Refining a nanobody against an OmpH family protein

The target is an OmpH family outer membrane protein from Alteromonadaceae: MKTFTKTLLAGAFLSASLVSAPVMAEQKIAVVDVQAVIQSLPQLADIQVRIQEEFKDQIQAVNSKQEEFNFLVQKLQRESATMSEDEQKALQEQIIALRDELQQTGQPLQQSIERRQGEERNKLLGLIKQAIDGIAAKEDYDMVLNATAVPFAKTEHDISQKVQEQVSKAK

The starting binder is a 117-residue nanobody: QWQLVESGGGLVQAGGSLRLSCTASGFTVSLYRMGWYRQTAGNEREWVAFIFSVGFLLYADSVKGRFTISRDNAKNTVYLQMNSLKPEDTAVYYCAAKNFLTGSESWGQGTPVTVSS

Structure prediction before any mutation:
């Protein structure tokens, strides 16, 4: 930032800029709500289903272990009063082992599914970028801003629906 | 539009039970991480329980053994069965859905739960 120690020149420069404001070429600016576009895409549910099908055997295995864990916990809660101390201890150890197995298998599986979801999200963002570039070229926009950077814009500047329509048709 | 509607809150005596329901519209609950949060006055929302799309369940330590999260895919509904309630469980309970594909999270309006001693 230039210092105010040159205030006379800076002040004259600022005053001259205000008085002699150059004739600026009109900028054609659009706004897009990228998050609203991605959230509205009709292909989202199908993408989620495809990702889960990629992991269906692992998901079934985690579900089966979770059901077994729930059964053993309920058994301990309902029947502990009629069990010996040795039986209770054995059941508790079994429950702990199964909990640990679920943690070791369930968390990495969930992380793998989330990584695949992130990859698909990045593809959708790429399609959004391509649609924005295409619309900007066809309609002579100089700049397209994300709505998160723009506290206010008139509706006529908003091309989110055009972007959404173009991306929803892409494969 | 993603919408979440909670129900089942109310006033209950300590040691009692309540079942909260969260019915979703605009999306399928089994495809996303669903969960329950709660908020007491003057505090941040804290998570209570999650059910992941894979069926993996996770509980906060303060509710383990007392609360059970489940889902009914035919009704597109997630439940929180709250047993052995304590006055410390008094809060507004919120249902939330996390979409890791879009990075967004949707919230219900909340259902108040009061546990009297």
């Amino acid at each position: 930032m230039k210092t105010f120690t040159k205030t006379l020149l800076a002040g004259a420069f600022l005053s001259a800029s205000l008085v002699s404001a150059p004739v600026m070429a009109e900028q054609k600016i659009a706004v897009v709500d990228v998050q609203a576009v991605i959230q509205s895409l009709p292909q989202l549910a199908d993408i989620q289903v495809r990702i889960q099908e990629e992991f269906k055997d692992q998901i079934q295995a985690v579900n089966s272990k979770q059901e077994e864990f729930n059964f053993l916990v309920q058994k301990l809660q309902r029947e502990s009063a009629t069990m010996s101390e040795d039986e209770q201890k054995a059941l508790q150890e079994q429950i702990i082992a199964l909990r640990d197995e679920l943690q070791q298998t369930g968390q990495p599986l969930q992380q793998s599914i989330e990584r695949r979801q992130g990859e698909e999200r990045n593809k959708l963002l790429g399609l959004i970028k391509q649609a924005i570039d295409g619309i900007a070229a066809k309609e002579d926009y100089d700049m397209v801003l994300n709505a998160t950077a723009v506290p206010f814009a008139k509706t006529e500047h908003d091309i989110s629906q055009k972007v959404q329509e173009q991306v929803s048709k892409a494969k | 539009q993603w919408q979440l509607v909670e129900s089942g809150g109310g006033l209950v005596q300590a040691g009692g039970s309540l079942r909260l329901s969260c019915t979703a519209s605009g999306f399928t609950v089994s495809l996303y991480r669903m969960g329950w949060y709660r908020q007491t006055a003057g505090n941040e929302r804290e998570w209570v329980a999650f059910i992941f799309s894979v069926g993996f369940l996770l509980y906060a330590d303060s509710v383990k053994g007392r609360f059970t999260i489940s889902r009914d895919n035919a009704k597109n509904t997630v439940y929180l069965q709250m047993n052995s309630l304590k006055p410390e469980d008094t809060a507004v309970y919120y249902c939330a859905a996390k979409n890791f594909l879009t990075g967004s999270e949707s919230w219900g309006q909340g259902t108040p739960v009061t546990v009297s001693s």

The site is helical and rich in glutamine. With each chain numbered sequentially, the binder's CDR1 loop lies by target Gln48, CDR2 covers target Ile59, Leu109 and Ile113, and CDR3 reaches target Leu44, Ile47 and Arg121. Nothing here is measured: structures and outcomes alike are computed predictions. Each design modifies the best so far, the incumbent, and only improvements carry forward.

We begin in CDR3 with phenylalanine 100 to proline, removing a ring that rests against target Glu114 and Gln117. Predicted binding stays about where it was. Proline keeps only the Gln117 contact, which suggests that the ring is dispensable here. Phe100 stays.

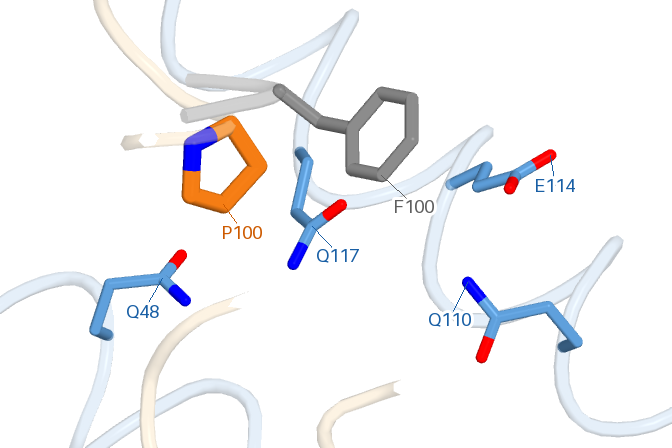
Phenylalanine 100 to proline, with the old side chain gray, the new one orange, and target residues including Glu114 and Gln117 blue. Here and below, any dashes link polar atoms that lie close in one sampled model; the text goes by what most predictions agree on, which may be fewer bonds.

The next design pairs phenylalanine 52 to leucine with phenylalanine 56 to leucine in CDR2, where the rings touch target Gln110 and Gln107, respectively. The pair is predicted to strengthen binding and gives a new incumbent. Leu52 keeps its partner, Leu56 meets target Leu102 and Gly106, and binder Ser53 and Val54 gain hydrogen bonds to target Gln110. Smaller side chains may let the loop settle, though this design cannot separate the two mutations.

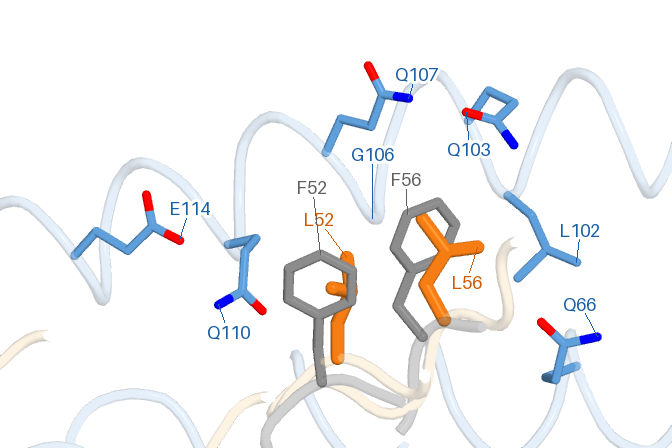
Phenylalanines 52 and 56 to leucine, near target Leu102, Gly106, Gln107 and Gln110.

Leucine 56 to phenylalanine reverses one of them, beside target Leu102 and Gly106. The modelled interface becomes much weaker. The ring keeps both contacts and adds target Val62, but binder Ser53 loses its hydrogen bond to target Gln110, and CDR1 loses contacts too. Leu56 therefore matters in this background, perhaps because a ring disturbs how the loops sit.

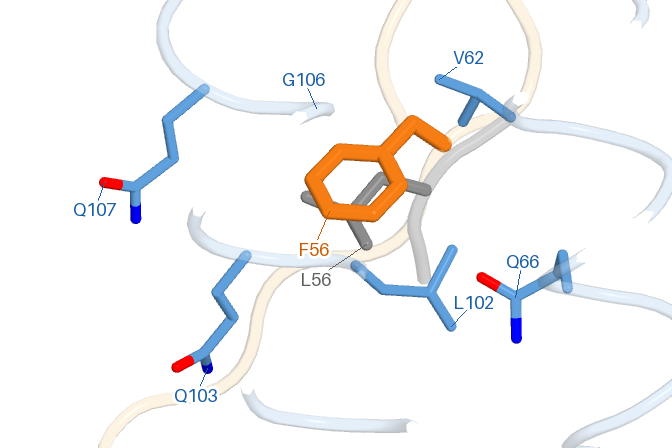
Leucine 56 to phenylalanine, near target Val62, Leu102 and Gly106.

Serine 104 to arginine lengthens a CDR3 residue that only grazes target Gln35 and Gln39. Predicted affinity holds near the incumbent's level. Arginine lies against Gln39, apparently to little benefit, and the mutation is set aside.

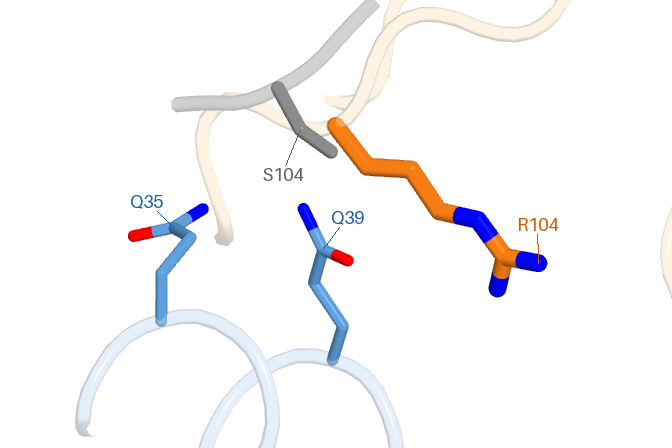
Serine 104 to arginine, beside target Gln35 and Gln39.

Leucine 56 to tryptophan changes the CDR2 side chain facing target Leu102 and Gly106. According to the model, this probably impairs recognition severely. The binder cannot be placed reliably, so there are no new contacts to interpret. Excess bulk would explain the results for both aromatic residues.

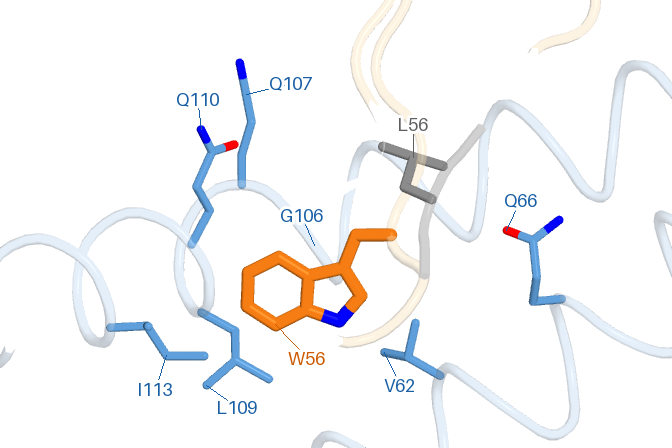
Leucine 56 to tryptophan, with target Val62, Gly106, Leu109 and Gln110.

Glycine 103 to glutamine adds a side chain where CDR3 just brushes target Arg121. Predicted binding goes up, and this design becomes the incumbent. Gln103 rests against Arg121, plausibly covering surface that glycine leaves open.

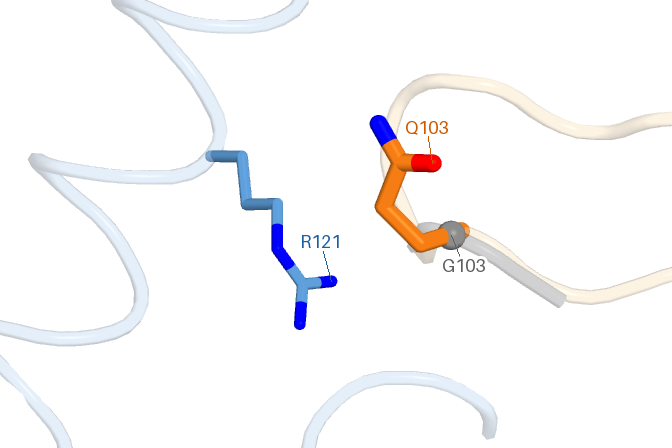
Glycine 103 to glutamine, beside target Arg121.

In CDR1, leucine 31 to lysine replaces a residue that touches target Gln48 and Gln52 and has a backbone hydrogen bond with Gln48. The mutation is predicted to weaken binding. Lysine adds a backbone hydrogen bond with Gln52 but gives up the packing against Gln48, which may be worth more in this pose.

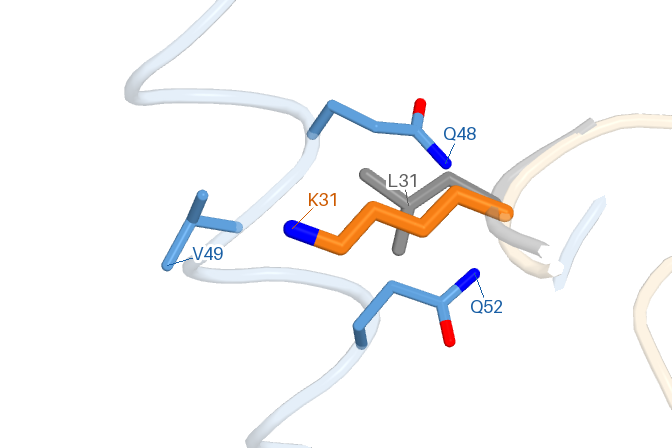
Leucine 31 to lysine, near target Gln48, Val49 and Gln52.

Next door, tyrosine 32 to glutamate replaces a ring that also leans on target Gln48. The computed interface becomes weaker. Glutamate hardly reaches Gln48, and binder Leu31 loses its backbone hydrogen bond there, so the ring may help position CDR1.

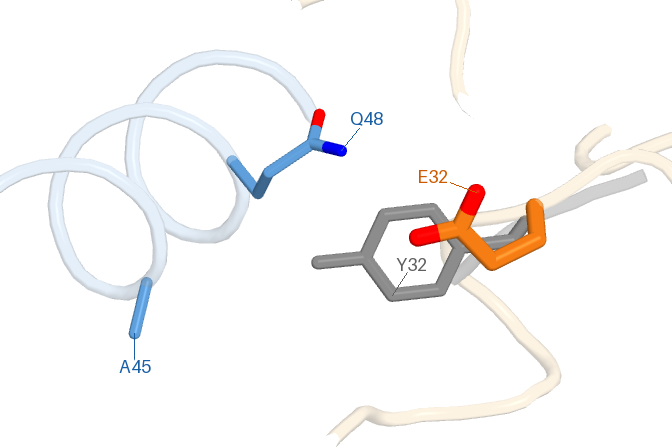
Tyrosine 32 to glutamate, near target Ala45 and Gln48.

Threonine 102 to serine removes a methyl group from a CDR3 residue that touches target Gln39 and Leu44 and has backbone hydrogen bonds with target Gln35 and Arg121. Predicted affinity is essentially retained. The Leu44 contact goes, but both bonds persist and binder Gln103 adds one to Gln35, suggesting that the backbone matters more than the methyl. Thr102 stays.

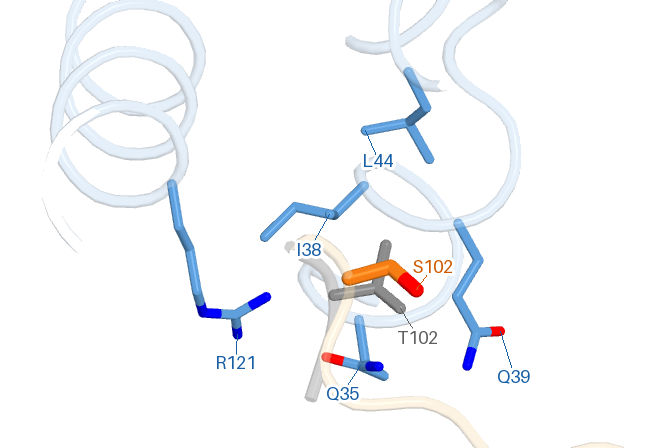
Threonine 102 to serine, among target Gln35, Gln39, Leu44 and Arg121.

Another design combines leucine 31 to lysine, tyrosine 32 to asparagine and serine 104 to arginine. In the incumbent, Leu31 touches target Gln48 and Gln52, Tyr32 touches Gln48, and Ser104 hydrogen-bonds to target Gln39. Per the model, the combination probably enhances recognition, and all three mutations carry forward.

The binder shifts on the target. Lys31 only skims Gln48, Asn32 has no stable partner, and Arg104 lies along Gln39 and hydrogen-bonds to it. Binder Arg33 gains a salt bridge with target Glu114, binder Ser30 a backbone hydrogen bond with Gln48, and binder Leu52 a contact with target Ile113, while some other CDR2 contacts are lost. Since Lys31 alone is unfavorable and Arg104 alone neutral, the gain may come from the new pose, and no single mutation can take the credit.

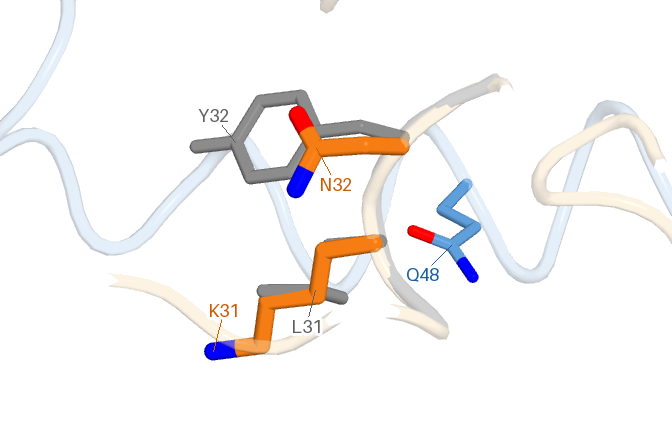
Leucine 31 to lysine and tyrosine 32 to asparagine near target Gln48, with the old binder laid onto the new pose.

Glutamine 103 to asparagine and arginine 104 to glycine together shorten the CDR3 residues contacting target Arg121 and Gln39. Predicted binding stays put. Asn103 still reaches Arg121, while Gly104 makes little contact. Binder Leu101 loses a backbone hydrogen bond with Arg121, perhaps offset by binder Thr102 meeting target Leu44.

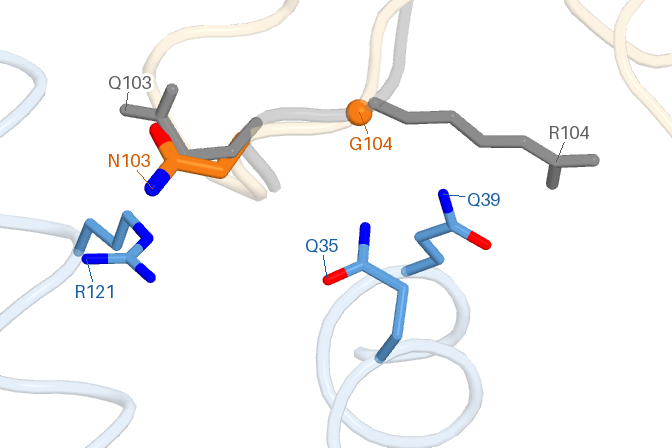
Glutamine 103 to asparagine and arginine 104 to glycine, near target Gln35, Gln39 and Arg121.

Serine 30 to tyrosine enlarges the CDR1 residue that has a backbone hydrogen bond with target Gln48. The mutation is predicted to leave binding about the same. The bond survives and the ring finds no partner, so the side chain seems to matter little.

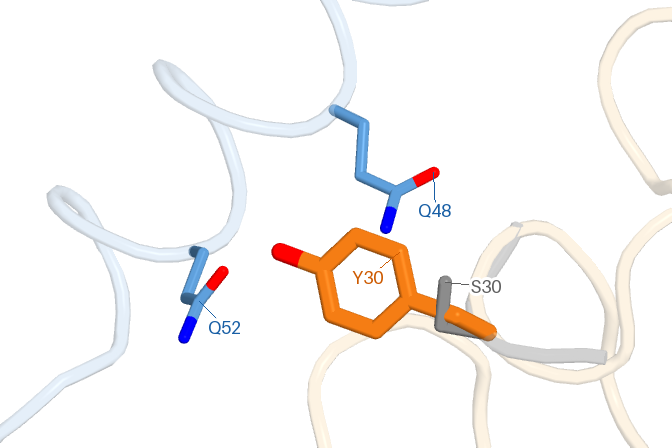
Serine 30 to tyrosine, near target Gln48 and Gln52.

Serine 53 to alanine comes with arginine 104 to lysine. Ser53 in CDR2 now only grazes target Gln48 and Gln117, while Arg104 bonds to target Gln39. The modelled interface becomes neither clearly stronger nor weaker. Both new residues make only glancing contact, implying that neither the hydroxyl nor the arginine's bond is essential.

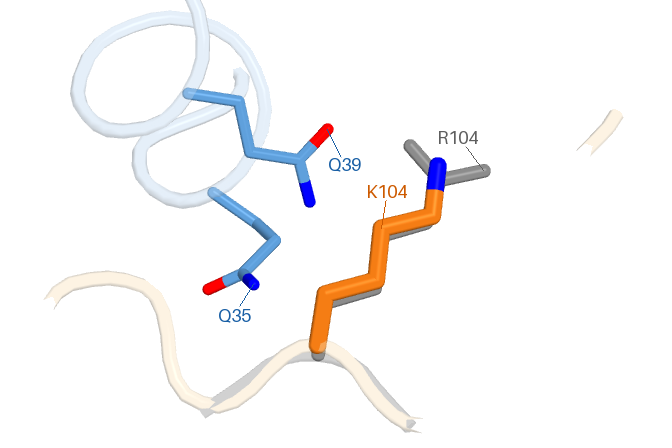
Arginine 104 to lysine, beside target Gln35 and Gln39.

Arginine 104 to glycine, on its own, removes the side chain lying along target Gln39. Expected affinity remains close to the incumbent's. Glycine merely brushes target Gln35. The lost hydrogen bond may be worth little because water can satisfy the same polar groups.

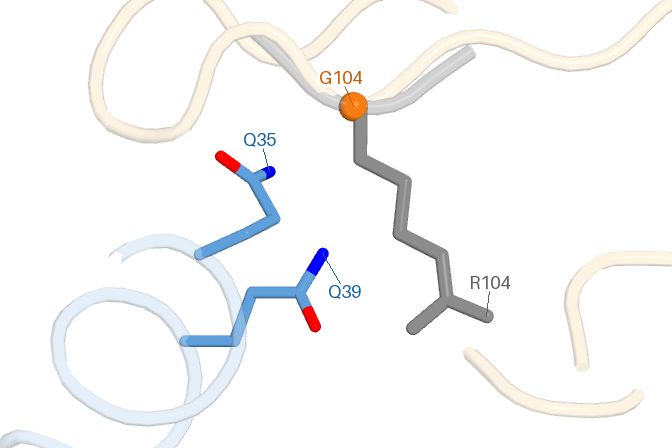
Arginine 104 to glycine, beside target Gln35 and Gln39.

Leucine 56 to methionine is paired with leucine 101 to threonine. In the shifted pose, Leu56 sits among target Ile59, Val62, Leu109 and Gln110, while Leu101 in CDR3 touches target Leu44, Ile47 and Gln117 and has a backbone hydrogen bond with target Arg121. The model indicates that recognition is probably greatly impaired. Methionine trades Val62 for target Gly106. Threonine keeps Leu44 and the bond and leans on Arg121, but loses Ile47 and Gln117. Binder Gly65 also loses its backbone hydrogen bond with target Asn70. Poorer hydrophobic fit is a likely cause, though either mutation or both could be responsible.

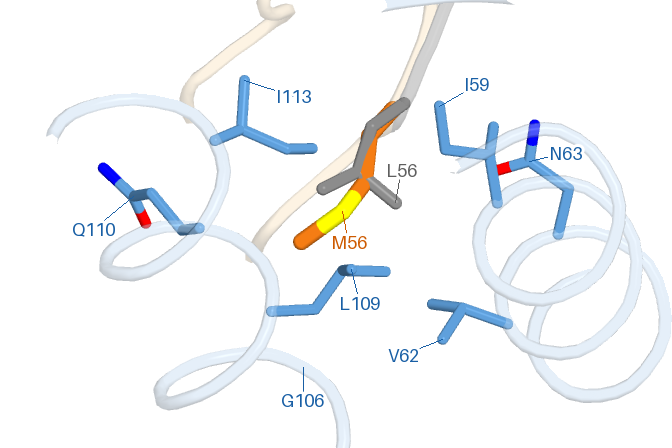
Leucine 56 to methionine, among target Ile59, Val62, Gly106, Leu109 and Gln110.

The best design carries Lys31, Asn32, Leu52, Leu56, Gln103 and Arg104. Its interface is modelled with confidence, and it is predicted to bind far better than the start: QWQLVESGGGLVQAGGSLRLSCTASGFTVSKNRMGWYRQTAGNEREWVAFILSVGLLLYADSVKGRFTISRDNAKNTVYLQMNSLKPEDTAVYYCAAKNFLTQRESWGQGTPVTVSS

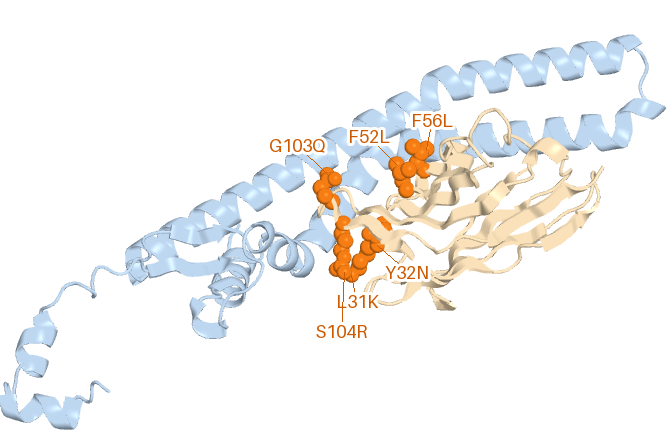
The final complex, with the target pale blue, the binder pale orange, and side chains that differ from the start as orange spheres.

Against this target, the predictions favor aliphatic side chains on two hydrophobic patches. Binder Leu52, Val54 and Leu56 cover the region around target Ile59, Val62, Leu109 and Ile113, while binder Leu101 covers target Leu44 and Ile47. The evidence is clearest for leucine at 56. Around these patches, they favor a side chain at binder 103 that reaches target Arg121, and a pose with backbone hydrogen bonds at binder 30, 101 and 102 and a salt bridge from binder Arg33 to target Glu114. Binder positions 30, 53, 100 and 104 tolerate the replacements tried.

The predictions argue against aromatic rings at binder 56 and against combining Met56 with Thr101. They also disfavor loosening CDR1's hold on target Gln48 through Lys31 or Glu32 alone, although a combined change that reseats the binder can come out ahead.